Scientist: Which surface does this nanobody cover? The target is the ParE toxin of a parDE toxin-antitoxin system from Rubritalea.

Target sequence: MADYKLSLLAEEDLISIYAYTYETWGIEQLDTYKGYLTKALEEITADPFGIGSKSRDDLAEGCRTYRVQHHYYVYRVKNSTVETARVLHEYMDFHLQTKESYFPI

Starting nanobody: DVQLQASGGGSVQAGGSLRLSCVASQNISPFFLLGWYRQVPGSQRERVALIVVRTIFYAGSVEGRFTISRDNAKNSIYLQMNNLKPEDSAVYYCRARRGADYWGQGTQVTVSS

Modelled complex:
């Protein structure tokens, strides 16, 4: 797998995570957490069905989740592209926060 | 209280360029989130380009064509818009955040085919 695509909502999730992390803990923690999120996305893109990936067809057909610290990437693979719908905090209700229409096309 | 004044909009043919400016009434150095949104009547305001600390986010539809920048000495945020398309026609609003969010009054961009 060589490519990925973030939905508009996934980008807003990342913006919110970055803003909250910076406001709460400052630039060093933001840089660290960005690193975790970036590395996780690279791992997903390299092996979307590998260790750490969980099937979540209950959320949407073909949906998978991958944990990174206190958040999850919510994604699927379509046409060899990792389509990320959301980046959700572990305490969120994934069923309320994930819909088929949220995946990028 | 911070006031943002947006300018630089106008009418241009497809393929043209415009540069938007947003001048703040206060020093913008402490603002960690700065950027531009746009809105077409009947739709929700959408993000165009946003600086979050040192990370820049572009909407996919404008990436490679638009460039956001800031000039702390001039208390200004800019959006350079190249290769404009009719789909870029909207009112463009600047945003700045430090605790509270502040929004400019908007500047109209109209791109004709």
């Amino acid at each position: 797998m060589a490519d990925y695509k973030l939905s508009l909502l996934a980008e807003e999730d990342l913006i919110s995570i970055y803003a909250y992390t910076y406001e709460t803990w400052g630039i060093e923690q933001l840089d660290t957490y960005k690193g975790y999120l970036t590395k996780a996305l690279e791992e997903i893109t390299a092996d979307p069905f590998g260790i750490g990936s969980k099937s979540r067809d209950d959320l949407a057909e073909g949906c998978r989740t991958y944990r990174v610290q206190h958040h999850y990437y919510v994604y699927r693979v379509k046409n060899s592209t990792v389509e990320t719908a959301r980046v959700l905090h572990e305490y969120m209700d994934f069923h309320l926060q994930t819909k088929e229409s949220y995946f990028p096309i | 209280d911070v006031q943002l004044q947006a300018s630089g909009g106008g009418s241009v043919q497809a393929g043209g360029s415009l540069r938007l400016s947003c001048v703040a009434s206060q020093n913008i150095s402490p603002f960690f989130l700065l950027g531009w949104y746009r809105q077409v009547p009947g739709s929700q305001r959408e993000r165009v380009a946003l600086i979050v600390v040192r990370t820049i986010f572009y909407a996919g539809s404008v990436e490679g064509r638009f460039t956001i920048s800031r000039d702390n000495a001039k208390n200004s945020i800019y959006l350079q818009m190249n290769n404009l398309k009719p789909e870029d026609s909207a009112v463009y609003y600047c945003r700045a955040r430090r605790g509270a969010d502040y929004w400019g009054q908007g500047t109209q961009v109209t791109v004709s085919s």

Colleague: A helical one, where the target's I15, Y18, A19, Y22, I27 and L30 form a largely nonpolar patch bordered by charged residues. The nanobody covers it mainly with CDR2, helped by F32 in CDR1. Its framework R47 forms salt bridges with the target's E11 and E12, and its CDR3 R97 with E23. Numbering is sequential along each chain, with no antibody scheme. All structures and binding effects here are computed, not measured.

Scientist: The first step changes the nanobody's L33, a CDR1 residue that grazes the target's I15, and T55 in CDR2, which rests on Y18 and hydrogen-bonds to K34. What happens to predicted binding with L33I and T55I?

Colleague: It improves, and this becomes the working design. I33 only brushes the target's A19, while I55 gives up the hydrogen bond and lies against Y18, L30 and K34. Extra nonpolar contact probably outweighs the lost bond, though this step can't separate the substitutions.

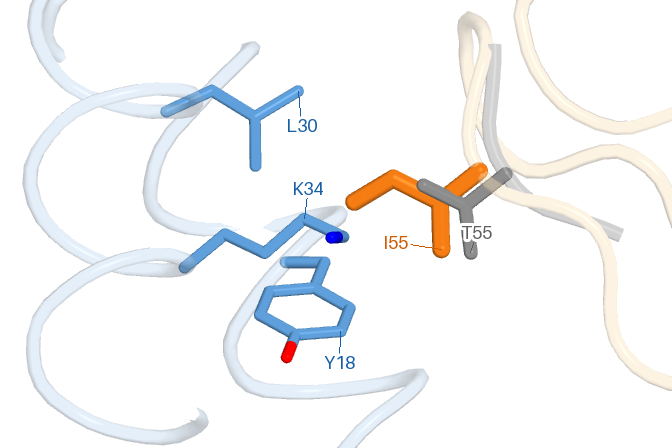
T55I beside the target's Y18, L30 and K34, with the old side chain gray, the new one orange and target residues blue. Each close-up shows one of several predicted models, with close polar atoms joined by dashes; only those that persist from model to model count as bonds in the text.

Scientist: In CDR2, V52 touches the target's I15, and V53 touches Y22 and L30. Which direction does predicted affinity move with V52S and V53R?

Colleague: Sharply downward, and the nanobody has no reliable placement. A hydroxyl and a long charged side chain probably suit this greasy patch poorly, but either could be responsible.

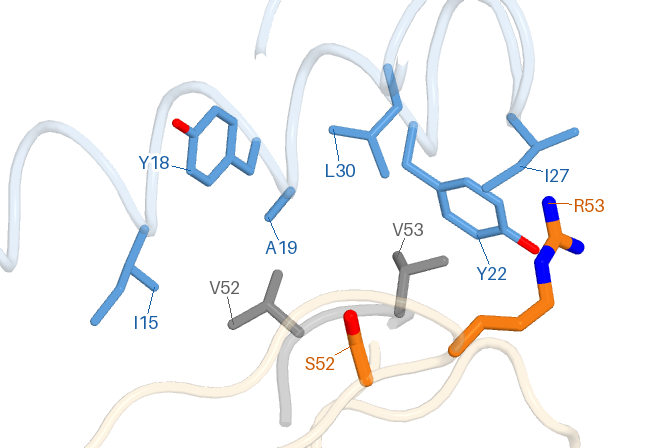
V52S and V53R laid onto the earlier design's pose, with the target's I15, Y18, A19, Y22, I27 and L30.

Scientist: The nanobody's F32 lies against the target's A19, Y22 and E23. R54, in CDR2, touches I27 and forms a salt bridge with D31. What's the predicted effect of F32Q with R54M?

Colleague: Negative, and strongly so. The binding geometry becomes uncertain. An aromatic ring and a charge pair go together, so either loss might explain it.

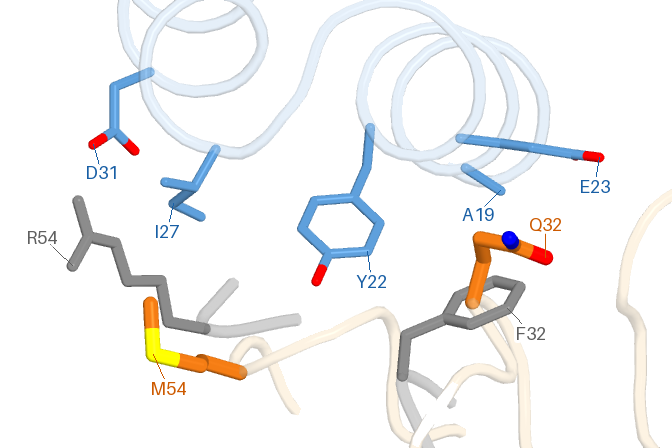
F32Q and R54M with the target's A19, Y22, E23, I27 and D31.

Scientist: What does R54L alone do to binding, replacing that same arginine beside the target's I27 and D31?

Colleague: It's predicted to weaken it greatly. Leucine can't pair with D31 and only skims I27, so it seems to surrender the salt bridge without gaining useful contact in return.

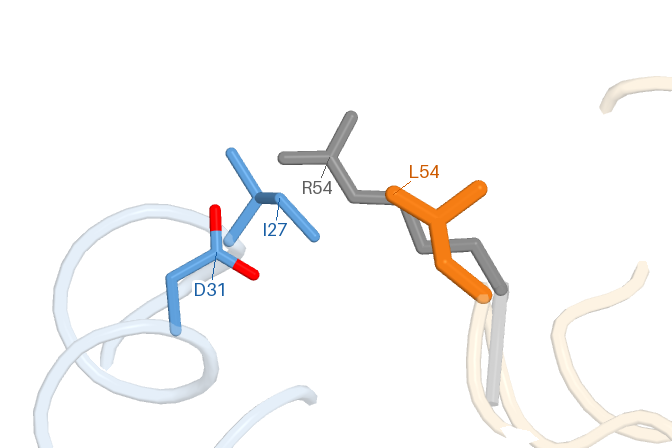
R54L with the target's I27 and D31.

Scientist: F57, in CDR2, sits against the target's L14, I15 and Y18. Tell me if F57I compromises binding.

Colleague: Yes, severely in the prediction, which leaves the nanobody's position in doubt. Isoleucine is hydrophobic too, but it is smaller and branches near the backbone. It probably can't reproduce the fit of a flat ring.

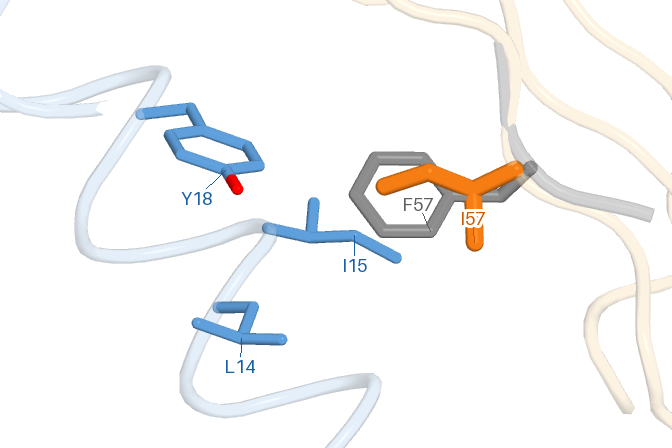
F57I with the target's L14, I15 and Y18.

Scientist: What happens if we go with I55L and F57H? The nanobody's I55 meets the target's Y18, L30 and K34, and F57 shares Y18 with it.

Colleague: Predicted binding gets much weaker, with no dependable arrangement of the complex. Histidine keeps a ring but is smaller and more polar, while leucine moves the branch point. Either might disturb the fit around Y18.

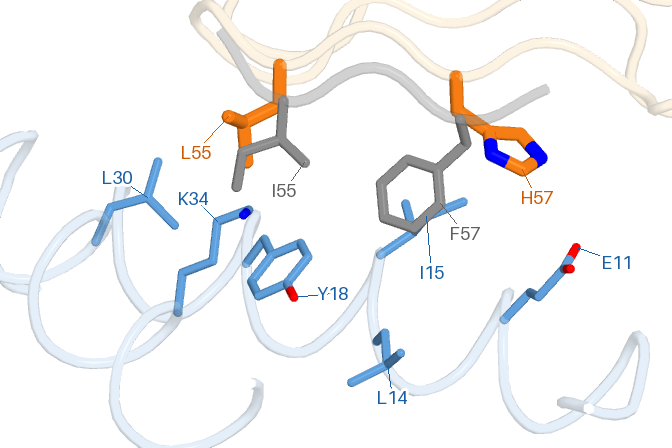
I55L and F57H with the target's E11, L14, I15, Y18, L30 and K34.

Scientist: Take the nanobody's V52 and F57, which both contact the target's I15. Which way does affinity move with V52R and F57L?

Colleague: Far downward, as computed, and no trustworthy binding mode emerges. Arginine brings bulk and charge to a nonpolar spot, and leucine removes the ring. Both are plausible causes.

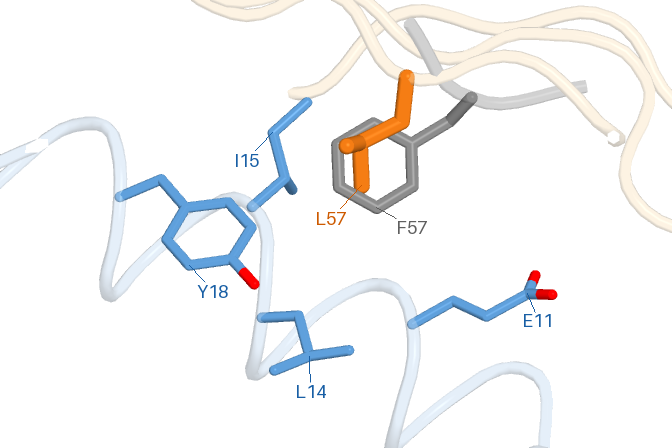
F57L with the target's E11, L14, I15 and Y18.

Scientist: And F57W, at that same site against the target's L14, I15 and Y18? What's the effect?

Colleague: Negative, by a large predicted margin, and the placement is again uncertain. Tryptophan is aromatic but bulkier. Taken with isoleucine, that suggests the site needs phenylalanine's particular size and shape.

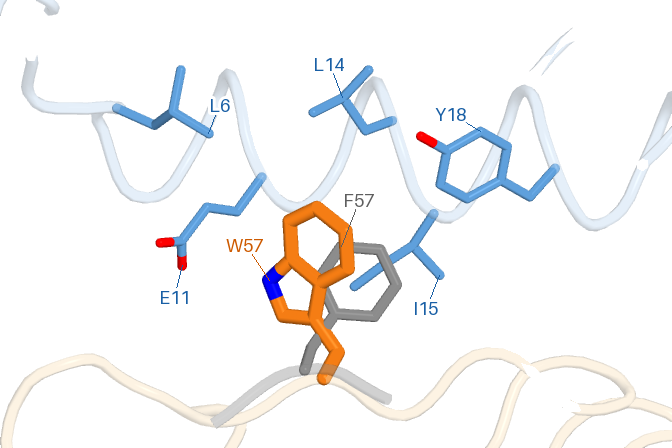
F57W with the target's L6, E11, L14, I15 and Y18.

Scientist: I28, in CDR1, has no lasting contact with the target. What does I28L do to binding?

Colleague: Nothing notable; predicted binding holds steady. Leucine makes no lasting contact either, so a conservative swap here probably has little to act on. The working design keeps I28.

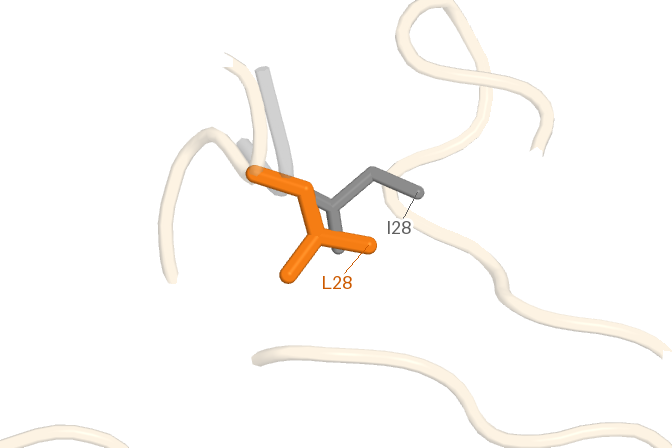
I28L, with no target residue near enough to be drawn.

Scientist: Back to the nanobody's R54, which touches the target's I27 and pairs with D31. Tell me if R54W compromises binding.

Colleague: It doesn't; it's predicted to strengthen it, and W54 joins the working design. The salt bridge goes, but tryptophan spreads across the target's I27, L30 and D31, and the neighboring V53 now reaches I27 too. A broad ring apparently repays the lost charge pair where the smaller leucine could not.

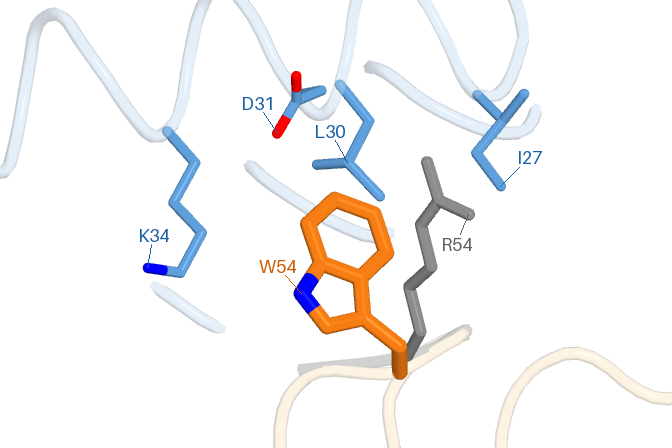
R54W with the target's I27, L30, D31 and K34.

Scientist: Y58, in CDR2, has no persistent contact with the target. What happens to binding with Y58W?

Colleague: It gets weaker in the prediction, so Y58 stays. Tryptophan makes only glancing contact with the target's E11, and the contacts don't explain the loss.

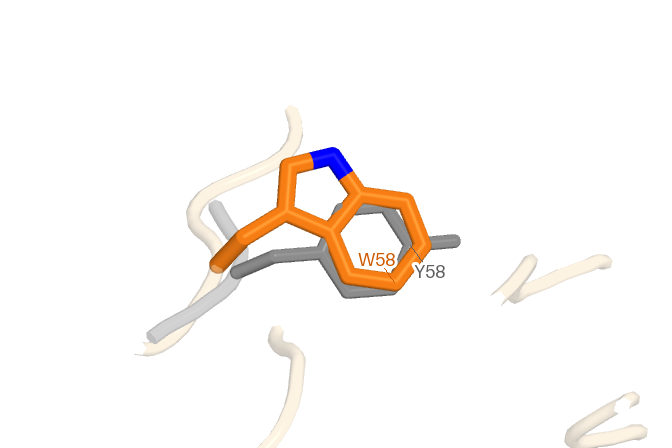
Y58W, with no target residue close enough to be shown.

Scientist: The nanobody's I33 brushes the target's A19, and G99 in CDR3 grazes E23. Which direction does affinity take with I33L and G99R?

Colleague: Upward, as modelled, and both are carried forward, restoring the original L33. Neither new residue keeps steady contact with the target, so the contacts don't account for the gain. An added positive charge might suit this acidic surface, or a loop might sit differently, but neither substitution can be credited alone.

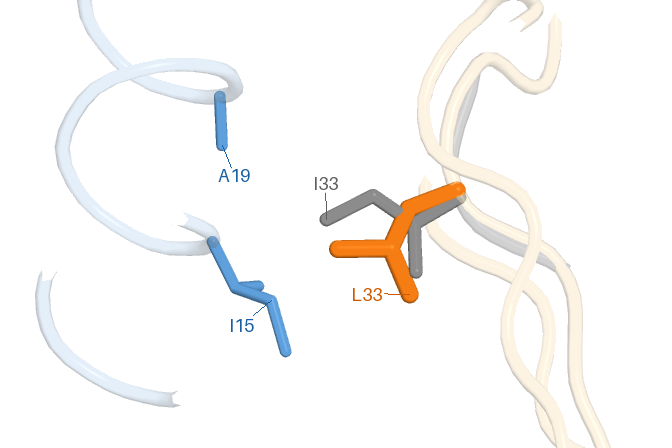
I33L with the target's I15 and A19.

Scientist: Now pair I28L, which is off the interface, with I55T, where isoleucine lies against the target's Y18, L30 and K34. What's the effect?

Colleague: Negative. The predicted loss is large, and the complex has no convincing geometry. Since I28L alone was neutral earlier, the likelier cause is the smaller, more polar threonine at 55.

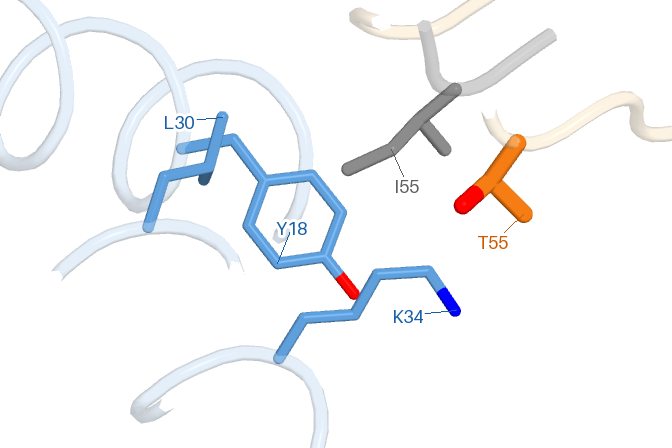
I55T with the target's Y18, L30 and K34.

Scientist: In the working design, the nanobody's V52 now rests against the target's Y18. What does V52Y do to binding?

Colleague: It weakens predicted binding greatly, and the nanobody can't be placed with confidence. Tyrosine may simply be too large. With the serine and arginine variants, this hints at a small nonpolar site, although those came with other substitutions.

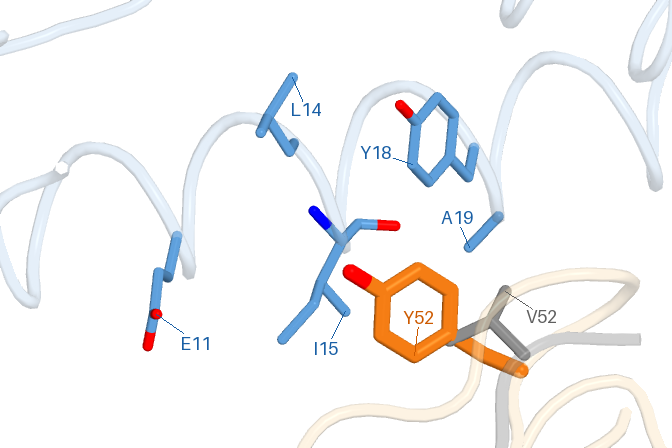
V52Y laid onto the earlier design's pose, with the target's E11, L14, I15, Y18 and A19.

Scientist: The nanobody's F57 covers the target's L14, I15 and Y18, and R97 has its salt bridge to E23. Tell me if F57L with R97N compromises binding.

Colleague: Yes, heavily, according to a prediction that yields no reliable placement. Asparagine can't form a salt bridge, but every variant lacking F57 has fared poorly, so this doesn't establish how much R97 matters.

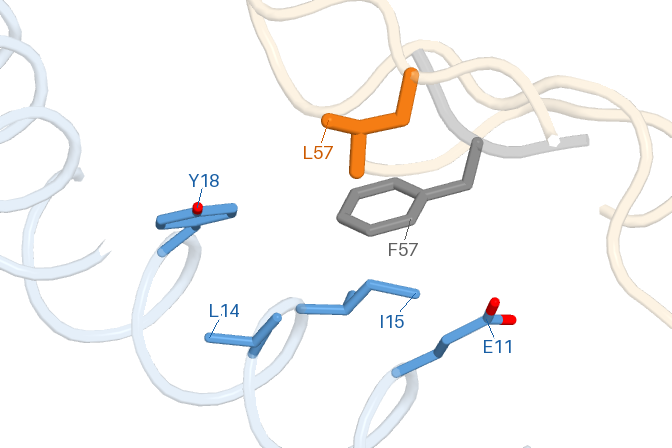
F57L with the target's E11, L14, I15 and Y18.

Scientist: The nanobody's W54 now spans the target's I27, L30, D31 and K34, and I55 meets Y18, L30 and K34. What happens if we go with W54R and I55T?

Colleague: Predicted binding gets much weaker. R54 recovers its salt bridge to D31 and T55 its hydrogen bond to K34, but both lose touch with L30. Covering that nonpolar surface seems to be worth more than the restored polar bonds.

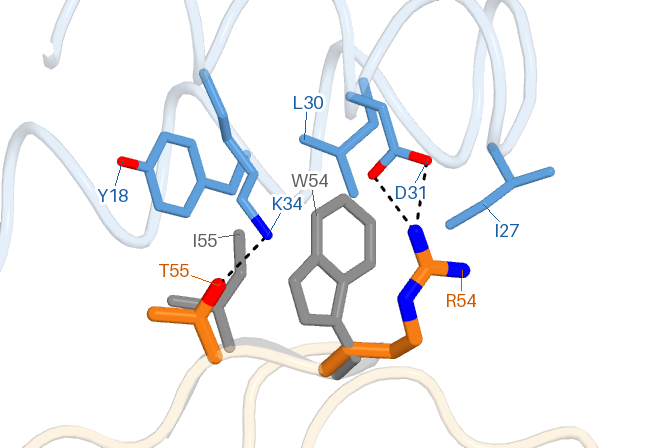
W54R and I55T with the target's Y18, I27, L30, D31 and K34.

Scientist: So which design comes out best?

Colleague: The working design, which differs from the start by R54W, T55I and G99R. It is predicted to bind far better than the starting nanobody, with a confidently modelled interface.

Final sequence: DVQLQASGGGSVQAGGSLRLSCVASQNISPFFLLGWYRQVPGSQRERVALIVVWIIFYAGSVEGRFTISRDNAKNSIYLQMNNLKPEDSAVYYCRARRRADYWGQGTQVTVSS

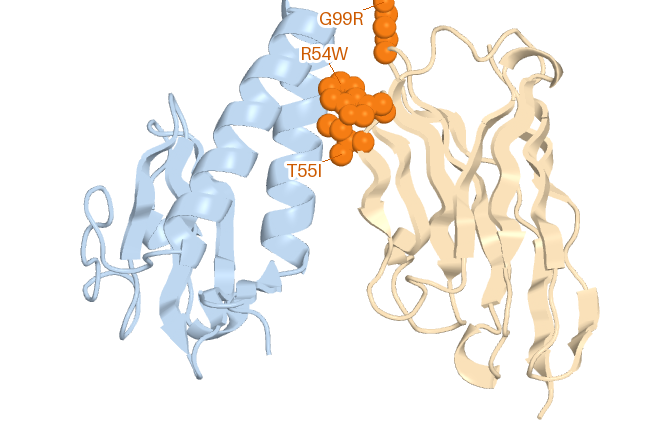
The whole final complex, with the target pale blue, the nanobody pale orange and side chains that differ from the start as orange spheres.

Scientist: What does this target want from a binder?

Colleague: The predictions favor a closely fitted, nonpolar CDR2. That means phenylalanine at 57 against the target's L14, I15 and Y18, small valines at 52 and 53 against Y18 and Y22, and tryptophan at 54 with isoleucine at 55 covering the area around L30.

Around that core, the best design keeps the nanobody's F32 against the target's A19 and Y22, L50 against I15, and R47 and R97 paired with the glutamates, though none was changed alone. R99 comes along without a demonstrated role.

The predictions argue against resizing 57, putting bulk at 52, placing polar or charged side chains over the nonpolar patch, and enlarging Y58. At 54, they favor giving up the salt bridge only for a side chain broad enough to gain contact in exchange.